Side-chain changes in a minibinder directed at a DUF86 domain-containing protein

The target, a DUF86 domain-containing protein from Aurantimonadaceae, had the sequence: MSPALGEEKLIDALIALHEAYLRCEQATEMTTLERLQVEPFSQLAISKGVEQVGEMSHRVLRKFPSFAAQYSTIPLRESFQLRNRISHGYETLDWNVIWRVATRSVPEFRRQLEPILREAGEDVP

The starting design, an 81-residue minibinder, had the sequence: LRRDMSPEEAVKYFIELYDEFKRRRDDDDDDDDDDYEEADELDYEFMDFLMEGLRRGDIEKVYDAIARYIRKLIEILERRQ

Computed backbone of the complex, before any changes:
Amino acid sequence: MSPALGEEKLIDALIALHEAYLRCEQATEMTTLERLQVEPFSQLAISKGVEQVGEMSHRVLRKFPSFAAQYSTIPLRESFQLRNRISHGYETLDWNVIWRVATRSVPEFRRQLEPILREAGEDVP
Amino acid sequence: LRRDMSPEEAVKYFIELYDEFKRRRDDDDDDDDDDYEEADELDYEFMDFLMEGLRRGDIEKVYDAIARYIRKLIEILERRQ
Repeated sequence: MSPALGEEKLIDALIALHEAYLRCEQATEMTTLERLQVEPFSQLAISKGVEQVGEMSHRVLRKFPSFAAQYSTIPLRESFQLRNRISHGYETLDWNVIWRVATRSVPEFRRQLEPILREAGEDVP
Repeated sequence: LRRDMSPEEAVKYFIELYDEFKRRRDDDDDDDDDDYEEADELDYEFMDFLMEGLRRGDIEKVYDAIARYIRKLIEILERRQ
């Protein structure tokens, strides 16, 4: 059966989060860790990707706390905390950490999210 | 955004402006879904153009993506006054 209206708003927020994951991963395909250490435009692309993940994570966490509690292996709060670090400490970022988040953590979060979206009837990769 | 800016200068300018945008958005308790949708679409467009410029090694396209994004952020901020 179709979800109730509140569940539809949750699914929309999860679709947005999934899109943020995908775009962050796509950005990592455009550069390398070596370039990320020294190229401002690579830094901008990767940090923006990670920041968008944190923003969409925050929306899910605030609007749907029951979902966040149920699926706590997706670290929504930690993703938002990293977004805040990027916003307020950009010139002191450790790009090795950012790169690992974008290339290892984010794909794992996406892998956890996609079965949830498939169960809701969404066509995810 | 000026073409004679170095990449470091362009990114610094962007970050400072974007931080101001985020501070205003975070402080605004009456944001509605329409405001989020426009900002989200802007962010998606920005990421797409930025990634395409990086993929091609096309520095001009990257500058254009940054300038376009900044211009649209300013437009959104001015409408909410």

The site was largely helical. Target residues P40, F41, L44, A45 and Y90 formed a nonpolar patch, flanked by Q26, A27 and M30, while K48, E51, Q52, E55, R59 and R83 made up a more polar stretch. All structures and outcomes described here were computed, and none was confirmed by experiment. Each candidate was built on and compared with the best design so far, called the template. Mutations always refer to the binder.

The first candidate carried M51→L in helix 2, where methionine lay against target Q26, A27 and M30. Predicted binding improved, and this became the template. Leucine kept Q26 and A27 but no longer reached M30. The contacts did not explain the gain, although leucine's lower flexibility and good fit in helices may have helped.

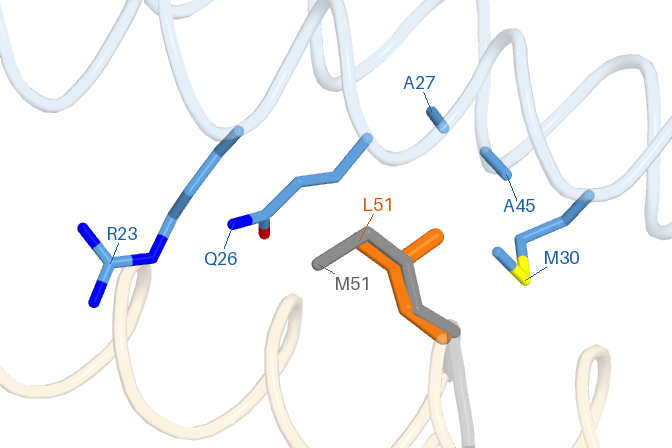
M51→L with target Q26, A27 and M30, showing the old side chain in gray, the new one in orange and target residues in blue. The close-ups each come from a single predicted structure, whose polar contacts are dashed; a bond that most other predictions lack is treated as absent in the text.

In helix 3, I66→V shortened a side chain that rested on target F41 and L44. Our calculations indicated that this strongly disfavored complex formation. Valine made no lasting target contact, and binder F14 also lost target L44, suggesting that one methyl group mattered to the surrounding nonpolar cluster.

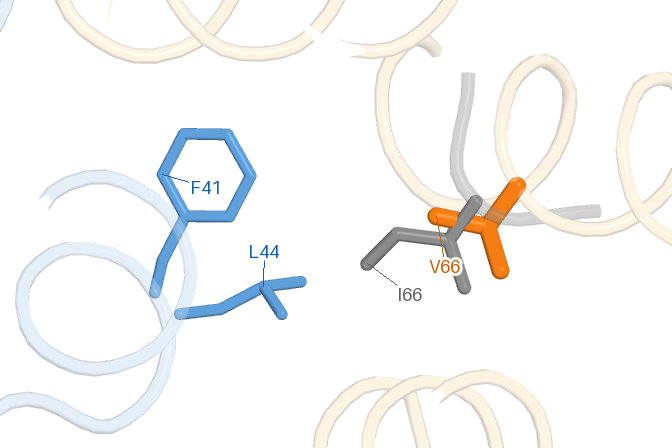
I66→V beside target F41 and L44.

The next candidate paired F14→Y in helix 1 with D29→R in a loop. F14 had touched target L44, while D29 had no stable partner. The modelled interaction lost much of the template's strength. Tyrosine kept L44 and hydrogen-bonded to target K48, and arginine found no partner. Burying a hydroxyl may have cost more than the bond repaid, but the two effects could not be separated.

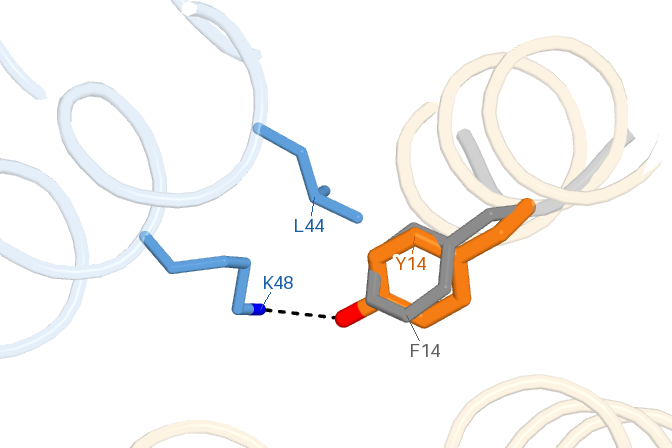
F14→Y beside target L44 and K48.

R25→V altered a helix 1 residue that formed a salt bridge with target E55, and the accompanying L51→I altered the contact with target Q26 and A27. The binder bearing both was predicted to engage the target less tightly than the template. Valine made no steady contact, while isoleucine added target R23. Lost charge pairing, including the bridge from binder D26 to target R83, was a plausible cause, as was placing β-branched residues in helices.

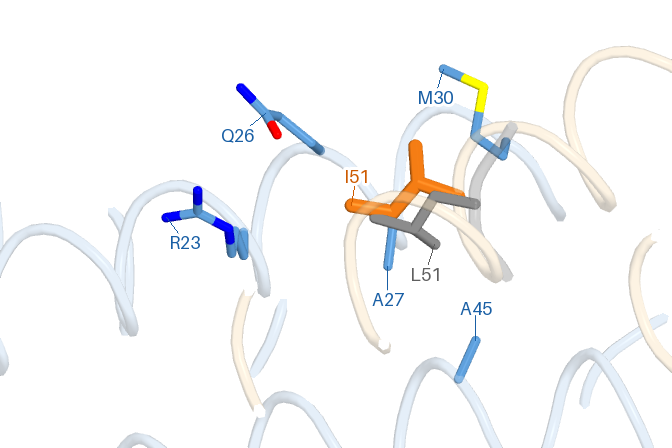
L51→I with target R23, Q26 and A27.

V11→M lengthened a helix 1 residue nestled among target P40, F41, L44 and Y90. When it was introduced, the computed complex was far weaker. Methionine kept L44 and Y90 but exchanged P40 and F41 for S47 and K48, and binder P7, F14 and I15 each lost a nonpolar contact. The longer chain apparently did not fit where valine had.

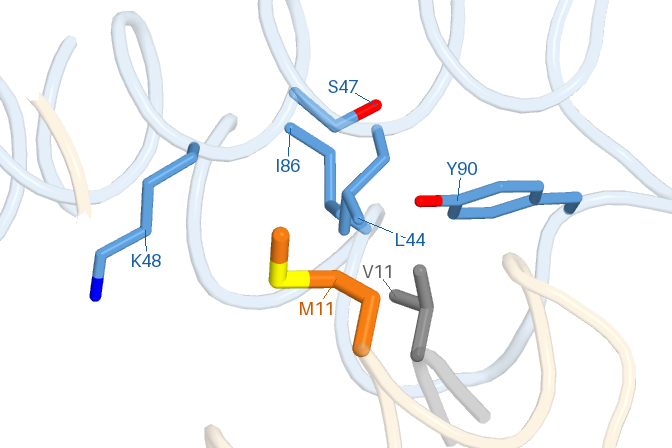
V11→M with target L44, S47, K48 and Y90, the old binder overlaid on the new pose.

I15→L in helix 1 came with R55→V in helix 2, at positions touching target Y90 and M30, respectively. Together they were a large setback for predicted binding. Both new residues kept those partners, although binder L51 lost target Q26. The contacts offered little explanation, and neither mutation could be singled out.

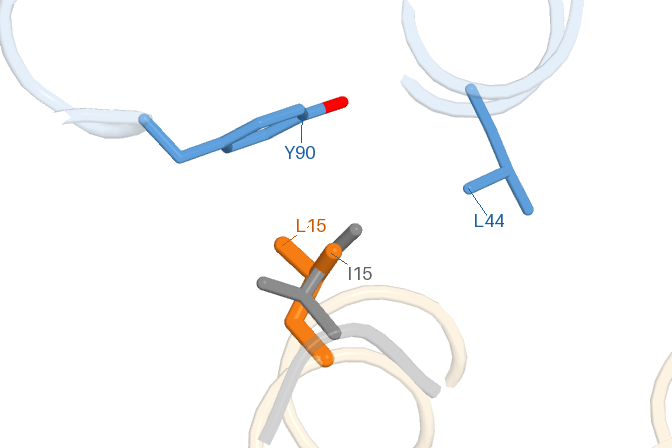
I15→L beside target L44 and Y90.

Another candidate combined K22→T and L50→I. In helix 1, K22 formed a salt bridge with target E51 and a hydrogen bond with S87, close to the like-charged R83; in helix 2, L50 touched target A45. For this pair, predicted binding worsened. Threonine lay against R83 and S87, and isoleucine added target L44. The extra packing perhaps failed to offset the lost polar bonds or the strain of β-branching in the helices.

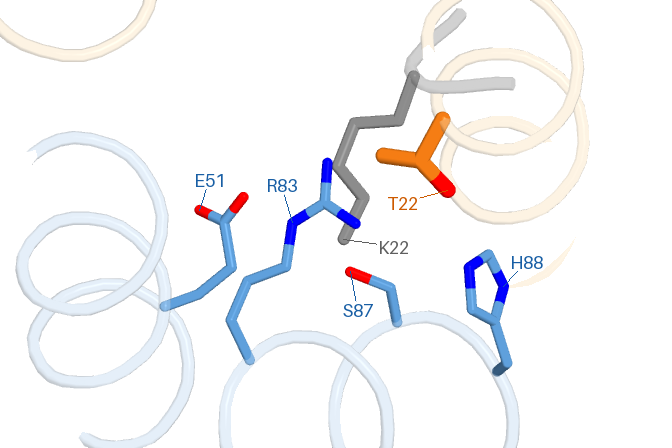
K22→T with target E51, R83, S87 and H88.

R55→I and V62→M changed the residues resting on target M30 and, from helix 3, target F41. Our calculations indicated that the pair greatly disfavored the complex. Both partners were retained, so the contacts left the loss unexplained. Both replacements of R55 had been β-branched and nonpolar, which may have suited that position poorly, but neither was made alone.

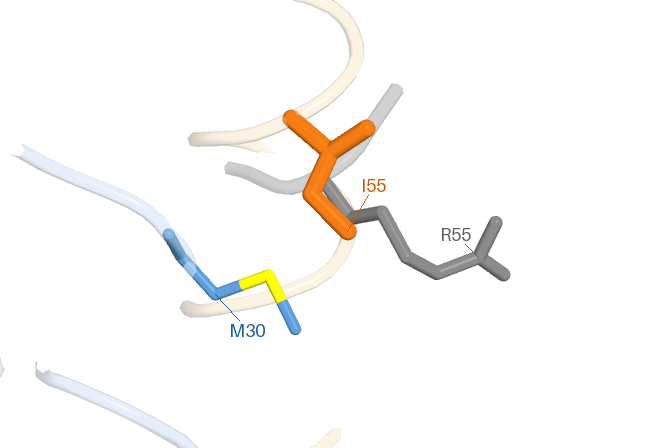
R55→I beside target M30.

K22→R enlarged the partner of target E51 and S87, while Y63→R replaced a helix 3 ring lying on target F41. The modelled interaction fell far below the template's strength. R22 bridged to both E51 and E55 of the target, but R63 made no stable contact, and binder P7 and V11 lost target P40. The added bridge may have been poor compensation for a loosened nonpolar patch.

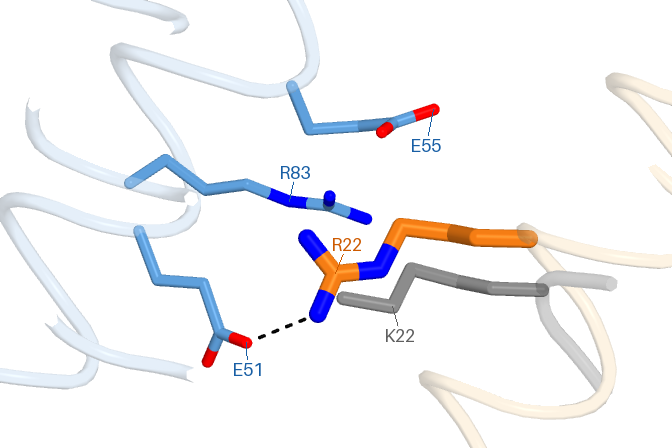
K22→R with target E51, E55 and R83, the old binder overlaid on the new pose.

I66→F placed a ring where isoleucine met target F41 and L44. This binder was predicted to engage the target far less tightly than the template. The pose shifted, phenylalanine held no steady contact, and binder P7 and V11 left F41. Given the valine result, the position seemed sensitive to size in both directions.

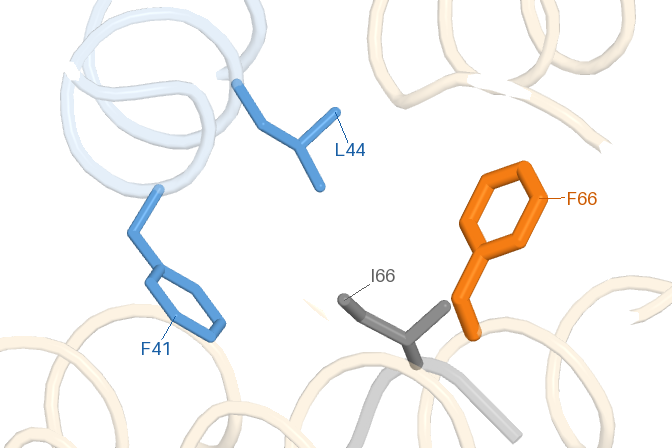
I66→F beside target F41 and L44.

Y18→N in helix 1 was combined with D29→R. Tyrosine had hydrogen-bonded to target K48 and lain against E51, while D29 lacked a steady partner. With both introduced, the computed complex was much tighter, and this became the template. Asparagine hydrogen-bonded to both K48 and E51, R29 grazed target R62, and binder F14 gained contact with K48. A compact amide, able to donate and accept hydrogen bonds, plausibly suited these opposite charges, although its effect was not isolated from that of R29.

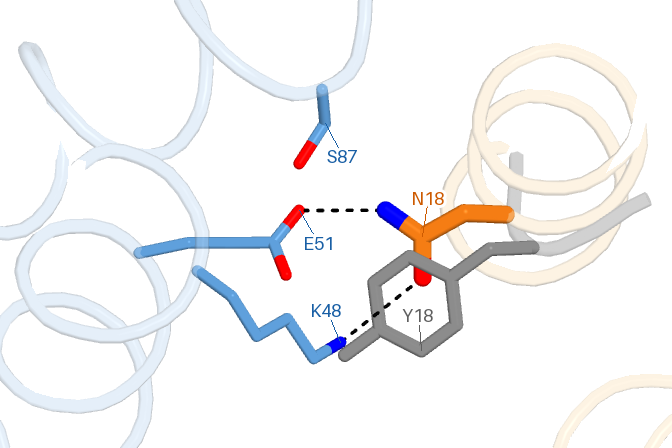
Y18→N with target K48, E51 and S87.

On this template, D32→N neutralized a loop residue paired with target K63, and Y44→N removed a helix 2 ring that touched target A16, E19, A20, R23, Q52 and M56 and hydrogen-bonded to the A16 backbone. The pair was roughly neutral for predicted binding and was not kept. N32 lost its partner, while N44 retained only R23, through a hydrogen bond and packing. Either the lost contacts contributed little or the effects cancelled.

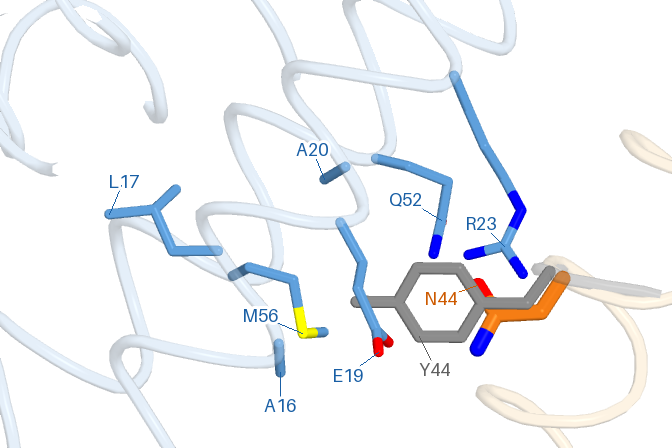
Y44→N, from the double mutant, with target A16, E19, A20, R23, Q52 and M56.

Y44→N was then made alone, removing the same ring from its broad footing around target A20 and R23. Predicted binding stayed about where it was, and the template stood. Asparagine hydrogen-bonded to target R23 and Q52, which may have replaced what the ring supplied. The comparison also implied that the D32 salt bridge was dispensable.

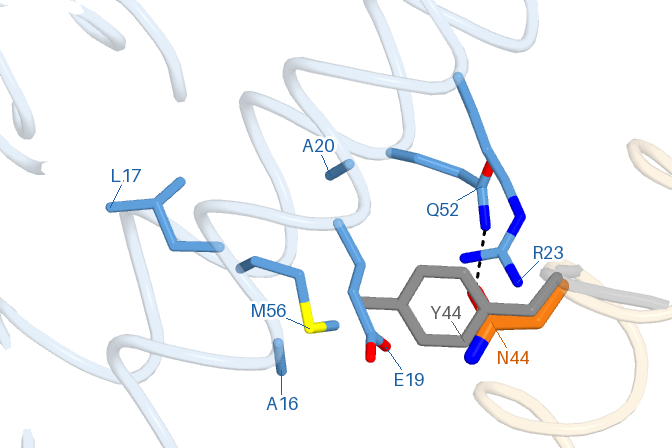
Y44→N, as a single mutation, with target A20, R23, Q52 and M56.

F14→Y was next paired with D40→Q in helix 2. F14 now touched target L44 and K48, and D40 touched target M56. Our calculations indicated that the pair strongly disfavored complex formation. Glutamine kept M56 and added a hydrogen bond to target Q52. Tyrosine again bonded to K48, while binder N18 lost its own bond to that lysine. The hydroxyl may have upset the arrangement around K48, consistent with both F14→Y candidates, though neither isolated it.

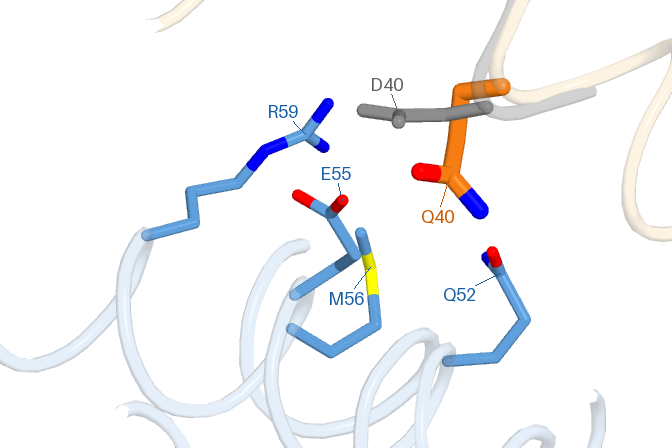
D40→Q with target Q52, E55, M56 and R59.

I66→F was repeated on the newer template, where isoleucine still met target F41 and L44. The modelled interaction lost strength, though less severely than before. This time phenylalanine kept both partners, suggesting that reaching them was not enough and that isoleucine's shape fitted better.

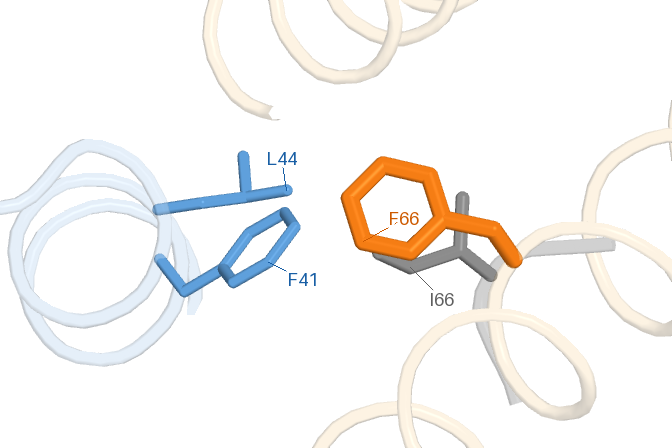
I66→F on the newer template, beside target F41 and L44.

I59→R put a charge in helix 3 where isoleucine touched target F41. The resulting binder was predicted to engage the target about as tightly as the template, which was retained. Arginine only brushed F41, so this position probably lay at the rim of the patch, where a charge could remain in solvent.

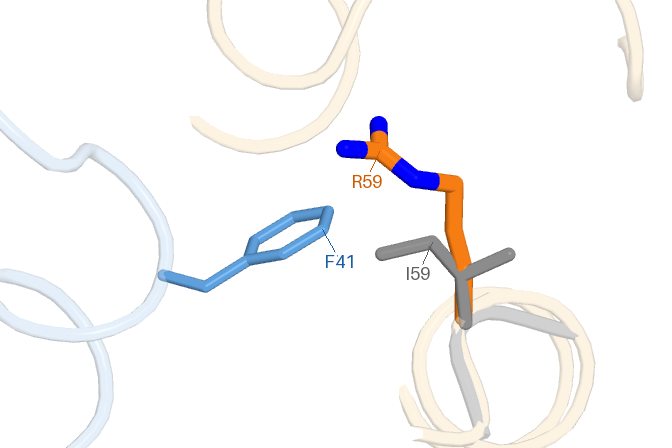
I59→R beside target F41.

The best design overall carried M51→L, Y18→N and D29→R. It had a confidently modelled interface and far better predicted binding than the starting design.

Its sequence was: LRRDMSPEEAVKYFIELNDEFKRRRDDDRDDDDDDYEEADELDYEFMDFLLEGLRRGDIEKVYDAIARYIRKLIEILERRQ

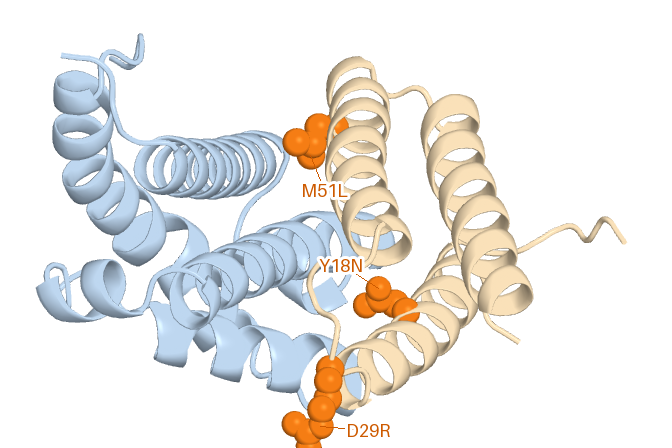
The final complex, with the target in pale blue, the binder in pale orange and side chains differing from the start as orange spheres.

Taken together, the predictions favored closely fitted nonpolar side chains over target P40, F41, L44 and Y90, most clearly valine at binder position 11 and isoleucine at 66. They preferred leucine to methionine at 51, against target Q26 and A27, and favored a small amide at 18, between target K48 and E51, with the caveat that it arrived together with R29. Evidence from paired mutations more tentatively supported keeping binder F14, I15, V62 and Y63 on the nonpolar patch, K22 and R25 near the target's glutamates, and L50 and R55 in helix 2. Binder positions 32, 44 and 59 tolerated the polar replacements tried. The changes to avoid, on these predictions, were enlarging position 11, resizing 66 and, less certainly, seeking extra hydrogen bonds or salt bridges at the expense of the nonpolar fit.